Editing a nanobody against a Propionivibrio winged helix-turn-helix DNA-binding protein

The target was a winged helix-turn-helix DNA-binding protein from Propionivibrio.

Target sequence: MKTPDPVTSQAMQRILRVLEKKPNMSVSDISAEAFVGMTTLACGGYIKALKARGCLFISGWRQVNGRFSTPLYSLGNQEDVKRPRVDDSNRDAPGMVRIVETLGHFGPLTYREIAQYSGLSINTVKNSGYLAALIAQGLIHIGDWRRSHGGPMMPVYHPGAGVAAEKPPAVLARDKLRQYRERVRIAARGHGLKALVADLR

Starting nanobody, numbered sequentially along the chain: QVQLVESGGGLVQPGGSLRLSCAASGSTDSISSMGWYRQAPGEQRESVASMFSDGGAAYADSVKGRFTISRDNAKNTVALQMNSLKPEDTAVYYCHALYIGYRRVEHYWGQGTQVTVSS

Co-folded model of the target and the binder:
Amino acid sequence: MKTPDPVTSQAMQRILRVLEKKPNMSVSDISAEAFVGMTTLACGGYIKALKARGCLFISGWRQVNGRFSTPLYSLGNQEDVKRPRVDDSNRDAPGMVRIVETLGHFGPLTYREIAQYSGLSINTVKNSGYLAALIAQGLIHIGDWRRSHGGPMMPVYHPGAGVAAEKPPAVLARDKLRQYRERVRIAARGHGLKALVADLR
Amino acid sequence: QVQLVESGGGLVQPGGSLRLSCAASGSTDSISSMGWYRQAPGEQRESVASMFSDGGAAYADSVKGRFTISRDNAKNTVALQMNSLKPEDTAVYYCHALYIGYRRVEHYWGQGTQVTVSS
């Protein structure tokens, strides 16, 4: 088998050695491990040249922000793996990306706080379907509920997948308040007063 | 794997300025967006500023108008210019990066850099 001696660049040789050890590497992965600049790899044509010589191929794709935009390389001259199509129902709208990034950076937020930090209008955040779509994609979830000052319970959205928190009951109606008070009274017989005070918070 | 390394922390008098820098290395193609958190002694870590993937920025209310986040995509760096510093800004500042992949959000953290604003 002919060695890569015809590859005259030390940078190209380092790239090949990295790929011998690890398959499925992006340009940035190769840059970091082979100590070859990103400009040399992309703009300088080193990846293109090695592909043309049959030394490497696209063996996969990495998904970032809902897109398969990052090819992964491995040694070989197999046909490139085609970029996977994004599911039509799974859109990567700029507003949806902003919401996920906002939640990732600022933590759990209500839709009003999402609008505040993302710069999207409250109407866009609340009424676009973006929150529901992101939940369906497993990128955010409702992890808590918060009562705004005197108002309705508002969901608190968390980044990432998770088990949706159950909505607490609304402000208690007379009958529900009576049932609640009876549960508290029964618990007081079985528990210390301090525990009951903690429950009422 | 993504590694984040902060620099630029130090001791400064109230009203002074510092510039923090964070260099990302490793699988930087995985980074969707970057930002800064801080943690004061005895407090929980809190978000300070973020740079979205589209170039926009967001800030915590406590630092808005005093801090500015900026990005150098060619160097995979993000910086935090901190002006009009107050003793309340004393904290360890952490570089933060997000990866948003298929059905997954991952967080990467630097080791932190100390900022001390002496009264």

All structures and binding outcomes here were predicted by computation, and none was measured.

1. The first step changed the binder's Y to R at position 59, Y to L at 102 and R to N at 103. Y59 had grazed target F106 and Y117, while Y102 and R103 hydrogen-bonded to target Q63 and A136, respectively. With these edits, binding was predicted to suffer, and the starting design remained the current lead. L102 still rested against target Q63, but both hydrogen bonds vanished, which probably loosened the binder's CDR3 loop.

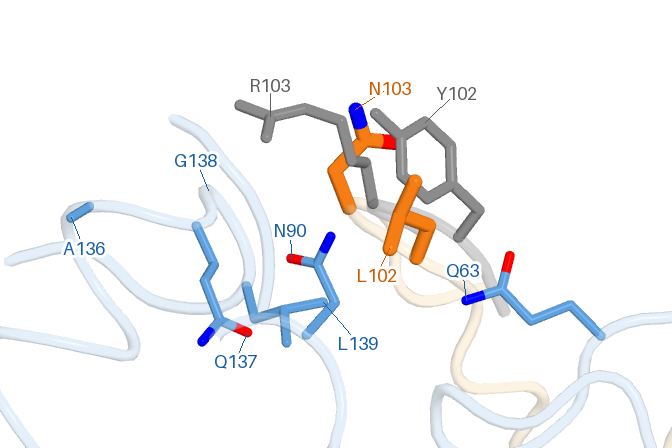
R to N at 103 and Y to L at 102 near target Q63 and Q137, with old side chains gray, new ones orange and target residues blue. Only one of the repeated predictions is pictured each time, with dashes for its possible hydrogen bonds; only those that persist from model to model count as bonds in the text.

2. Next came S to T at position 27, D to G at 54 and I to S at 100. S27 had hydrogen-bonded to target D29, D54 had formed a salt bridge with target R98, and I100 had nestled against target N65, V100, E101 and L139. Modelled binding appeared greatly diminished. The binder docked differently, with G54 bonding to the backbone of target H105. Losing both a charge pair and hydrophobic bulk may have unseated it.

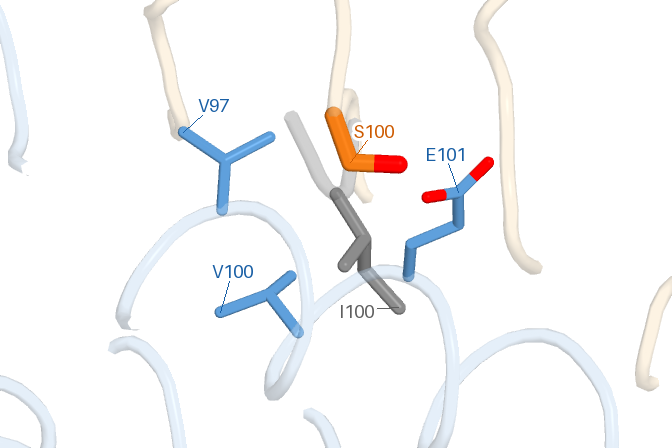
I to S at 100 near target V97, V100 and E101, with the old binder laid onto the new pose.

3. This step combined S to T at position 27, S to G at 33 and F to R at 52. The serines had hydrogen-bonded to target D29 and H105, and F52 had lain against target R98, E101 and T102. Predicted binding afterward was far weaker. No reliable pose emerged, though an arginine beside target R98 could plausibly have been repelled.

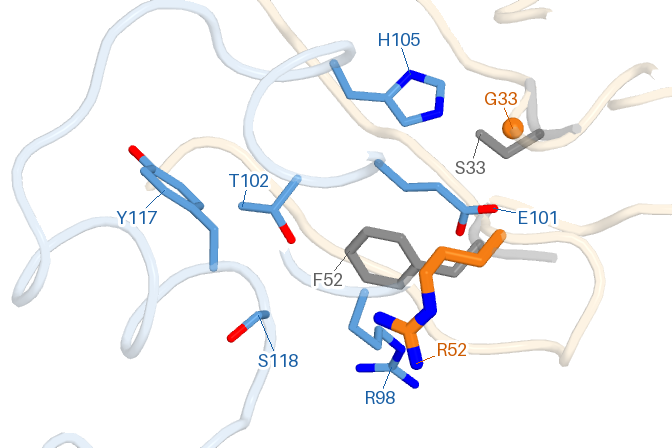
F to R at 52 and S to G at 33, laid onto the earlier pose near target R98, E101 and H105.

4. The edits were G to N at position 26, which had skimmed target S28 and A32, and G to D at 101, which had skimmed target Q63 and L139. With both present, the binder's hold was expected to loosen sharply. D101 scarcely reached target L139, and the binder shifted, losing CDR1 hydrogen bonds. The loops may have needed glycine's flexibility.

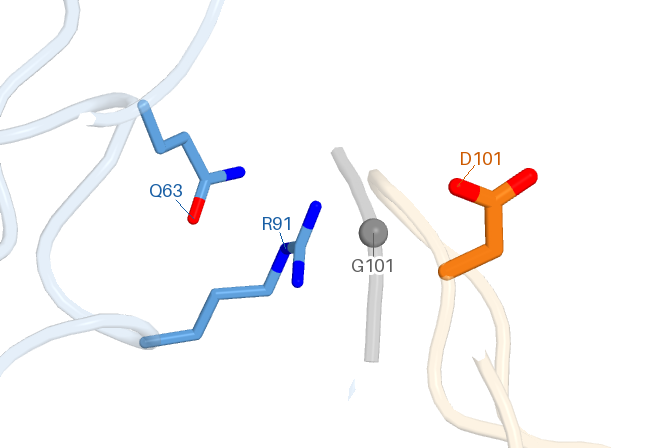
G to D at 101 near target Q63 and R91.

5. The binder took S to Q at position 27, Y to W at 99 and H to N at 107. The old residues had contacted target D29, the Q63 backbone and G104, respectively. The complex was predicted to be much less stable. Q27 kept its hydrogen bond, but W99 only brushed target R62 and N107 only brushed target G104, suggesting a poorer CDR3 fit.

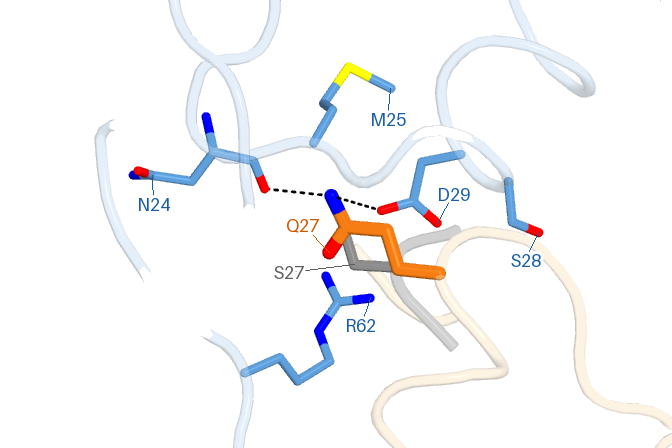
S to Q at 27 near target S28 and D29.

6. This step paired G to F at position 56 with R to P at 103. G56 had hardly reached target R98, while R103 had contacted target A136 and Q137. The computed verdict was a probably better binder, and it became the current lead. In a shifted pose, F56 covered target R98, S118 and G119, and P103 made a backbone hydrogen bond with target A161. The ring may have buried unused surface while proline stiffened CDR3, but their contributions could not be separated.

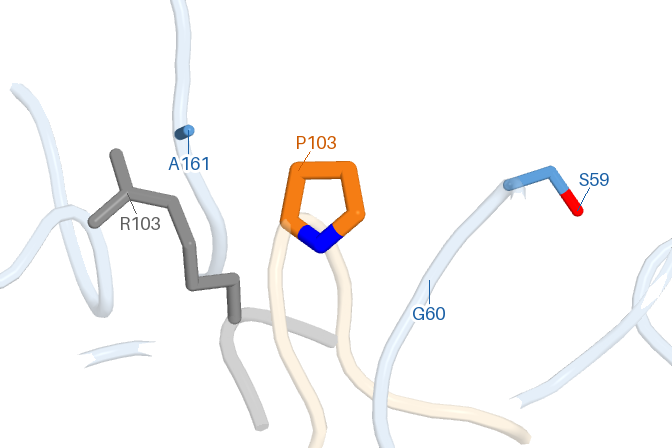
R to P at 103 near target S59, G60 and A161, with the old binder laid onto the new pose.

7. The new lead received F to T at position 56 and G to S at 101. F56 had covered target R98, S118 and G119, and G101 had lightly touched the target strand around Q63. With these edits, binding was predicted to be badly compromised. T56 hydrogen-bonded to target R98, and S101 made no lasting contact. One polar bond may have been a poor trade for the ring's packing.

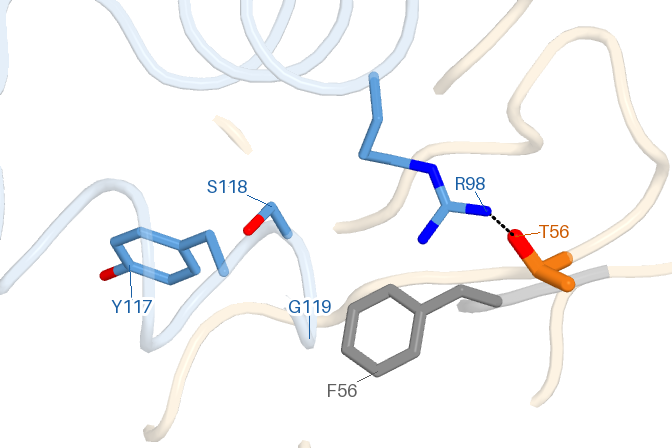
F to T at 56 near target R98, S118 and G119.

8. Next were Y to H at position 102 and E to D at 106. Y102 had bonded to the backbone of target W61 and sat among target F68, V81, P84 and G138, while E106 formed a salt bridge with target R62. Binding appeared diminished in the prediction. The pose moved, and H102 bonded to target G66 and D92 instead. D106 lost the salt bridge, perhaps because aspartate is shorter.

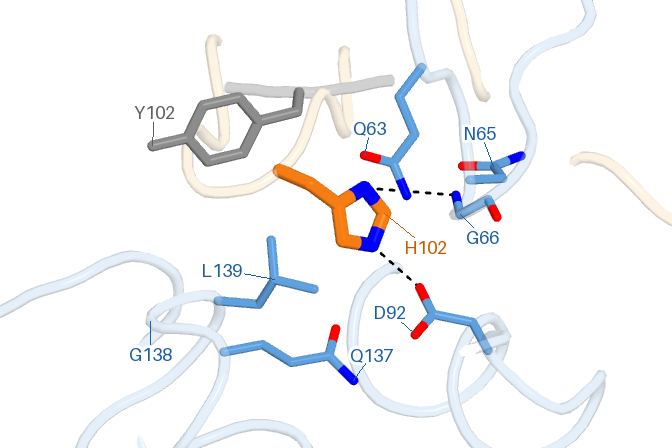
Y to H at 102 near target Q63, N65, G66 and D92.

9. This step made S to Q at position 33 and Y to F at 102. S33 had touched target E101 and hydrogen-bonded to target H105, and Y102 had occupied the patch around target F68. Computed binding was much weaker afterward. F102 preserved the tyrosine's contacts, whereas Q33 lost target H105, as did a hydrogen bond from binder S50. That suggested glutamine fitted poorly, though it was not tested alone.

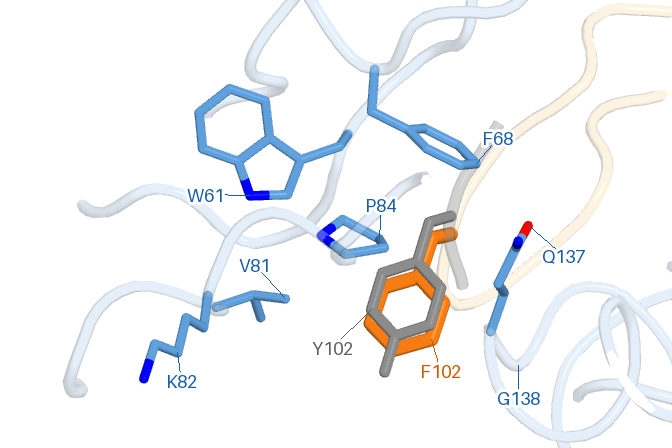
Y to F at 102 near target W61, F68, V81 and P84.

10. The edits were F to L at position 52, D to S at 54 and I to Q at 100. F52 and D54 had gripped the target helix carrying R98, and I100 had met target Q63, F68 and V100. With all three present, the hold was predicted to loosen greatly. Q100 bonded to target Q63, but L52 moved to target L139 and S54 lost contact. The CDR2 loop had probably lost its anchorage.

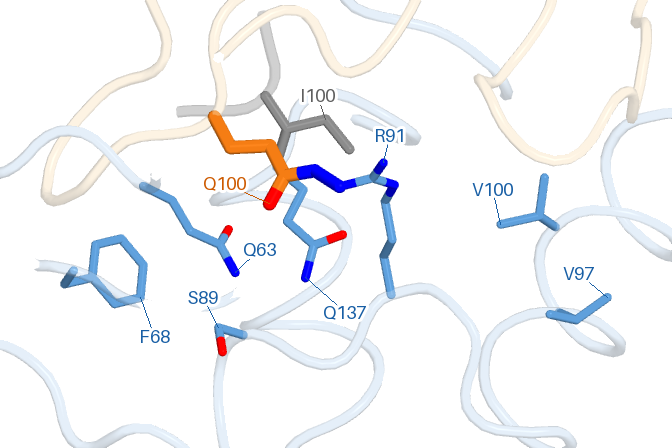
I to Q at 100 near target Q63, F68 and V100.

11. The binder acquired D to E at position 29, F to L at 56 and R to N at 104. D29 had grazed target V64, F56 had covered target R98, S118 and G119, and R104 had hydrogen-bonded to target N24. The modelled complex was about as stable as before, so the current lead stayed. E29 and N104 made only glancing contacts. L56 still leaned on target R98, hinting that leucine could replace some of the ring's packing.

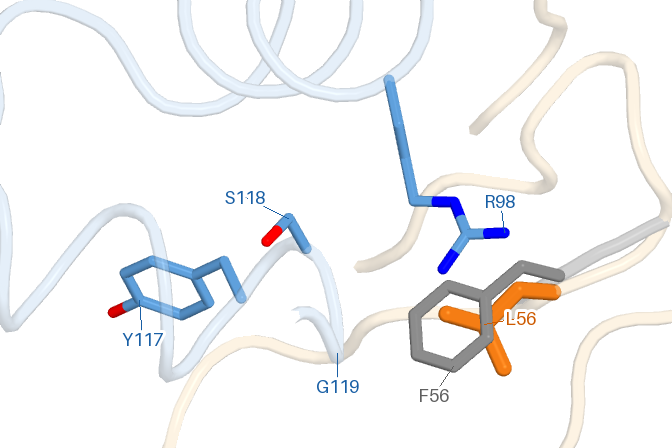
F to L at 56 near target R98, S118 and G119.

12. Next came F to I at position 52, L to Y at 98 and P to E at 103. Binder F52 and L98 had both pressed against target E101 and H105, and P103 had bonded to target A161. The prediction pointed to a far worse binder. Without a trustworthy pose, contacts could not explain the drop.

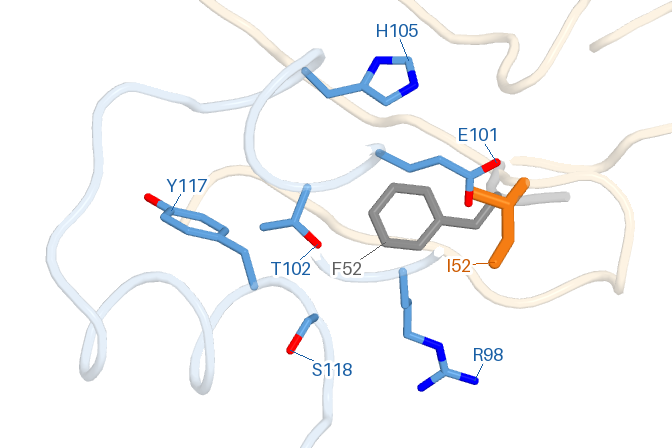
F to I at 52, laid onto the earlier pose near target R98, E101, T102 and H105.

13. This step joined Y to V at position 59 with I to Y at 100. Y59 had skimmed target F106 and Y117, and I100 had fitted against target Q63, F68 and V100. With these edits, binding was expected to fall steeply. V59 still skimmed target Y117. Y100 kept the backbone bond to target Q63 and exchanged target F68 for V97 and L139. These modest changes did not readily explain so large a loss.

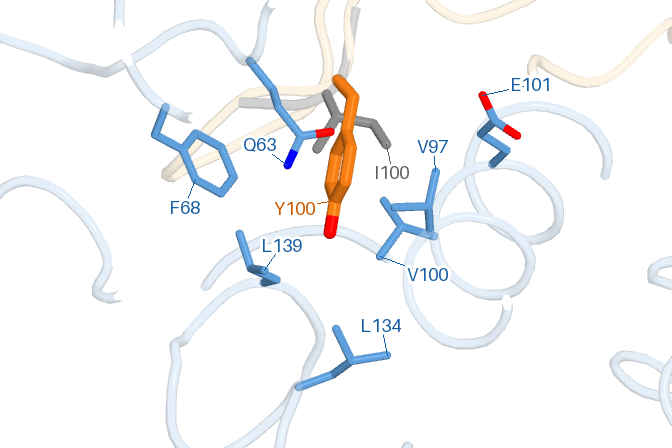
I to Y at 100 near target Q63, V97, V100 and L139.

14. The edits were S to Y at position 27 and Y to N at 102. S27 had hydrogen-bonded to target D29, and Y102 had engaged target W61 and the F68 patch. In their presence, predicted binding appeared severely reduced. Neither new residue held a steady contact, so both loops may have seated poorly in this combination.

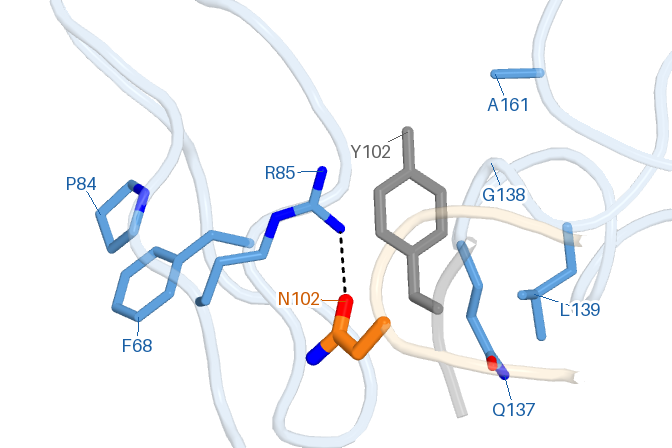
Y to N at 102 near target F68, P84 and G138.

15. This step made D to T at position 54 and Y to F at 59. D54 had paired with target R98, while Y59 only brushed target F106 and Y117. Binding afterward was computed to be far weaker, with no dependable pose. Removing the charge that complemented target R98 seemed the likelier cause, though the edits were not separated.

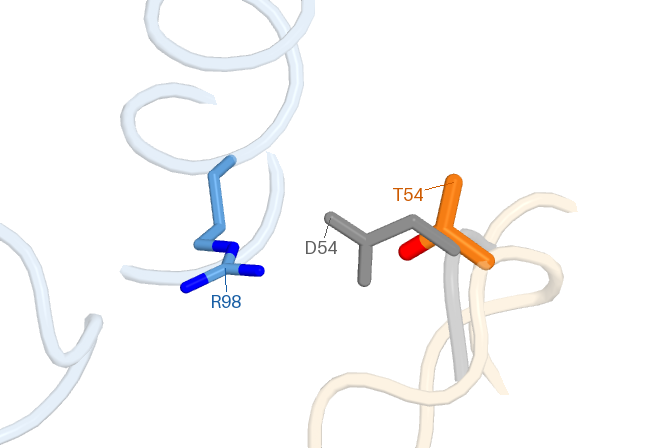
D to T at 54, laid onto the earlier pose near target R98.

16. Next were F to T at position 56, A to V at 58 and I to K at 100. The old residues had rested on the target around R98, F106 and V100, respectively. With these edits in place, the predicted hold slackened greatly. No convincing pose formed, but losing the ring and putting a charge against nonpolar surface could both have hurt.

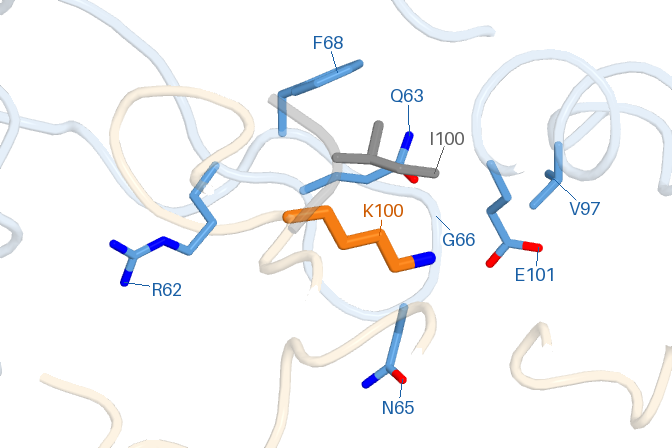
I to K at 100, laid onto the earlier pose near target Q63, F68 and V97.

17. The binder took Y to F at position 99, Y to N at 102 and V to A at 105. Y99 had lain against target R62, Y102 against the target's F68 patch and V105 against target P159. The complex was predicted to be more stable, and this became the current lead. F99 stayed on target R62, while A105 made no steady contact. N102 hydrogen-bonded to the backbones of target W61 and Q137 and touched target L139. The same asparagine had found no partner in step 14, so its fit probably depended on the accompanying edits.

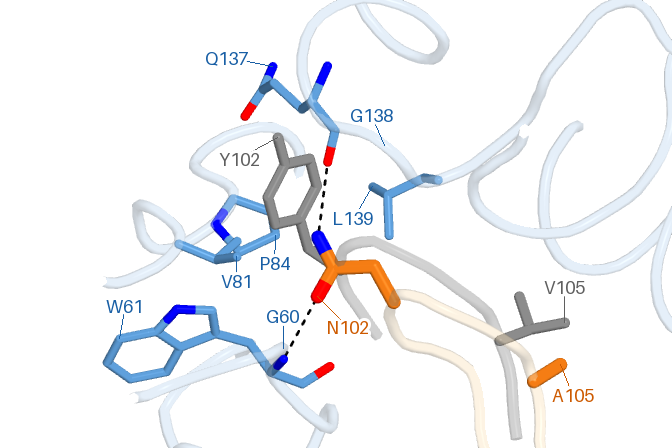
Y to N at 102 and V to A at 105 near target W61, Q137 and L139.

The best design came from step 17, with predicted binding far stronger than at the start. It carried F56 and P103 from step 6, plus F99, N102 and A105.

Final sequence: QVQLVESGGGLVQPGGSLRLSCAASGSTDSISSMGWYRQAPGEQRESVASMFSDGFAAYADSVKGRFTISRDNAKNTVALQMNSLKPEDTAVYYCHALFIGNPRAEHYWGQGTQVTVSS

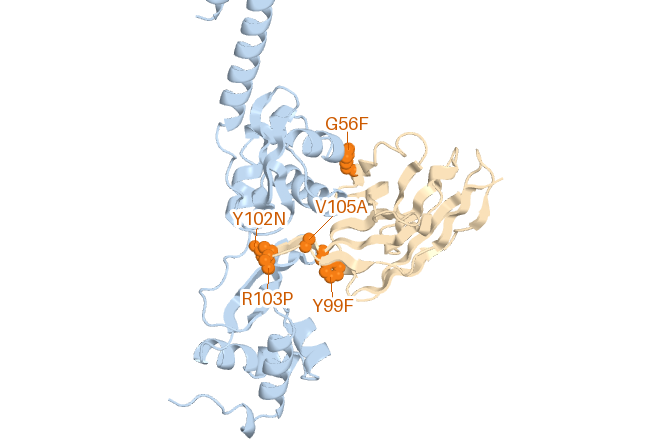
The final complex, with the target pale blue, the binder pale orange and side chains that differ from the start as orange spheres.

Along the target helix from R98 to F106, the predictions favored an aromatic ring at binder position 52, an acid at 54 to pair with target R98, and a large hydrophobic residue at 56. Small binder serines at 33, 47 and 50, together with Y37, supplied hydrogen bonds to target H105, and binder L98 packed alongside.

On the target strand from W61 to Q63, they favored backbone pairing through binder positions 100 and 102, with isoleucine at 100, a ring at 99 and glutamate at 106 to reach target R62. Asparagine suited position 102 in the company of F99 and A105, and proline suited 103.

The predictions argued against replacing binder S27, S33, F52, D54, I100 or G101, and against threonine at 56. Because every step combined edits, these preferences remained inferences about individual positions.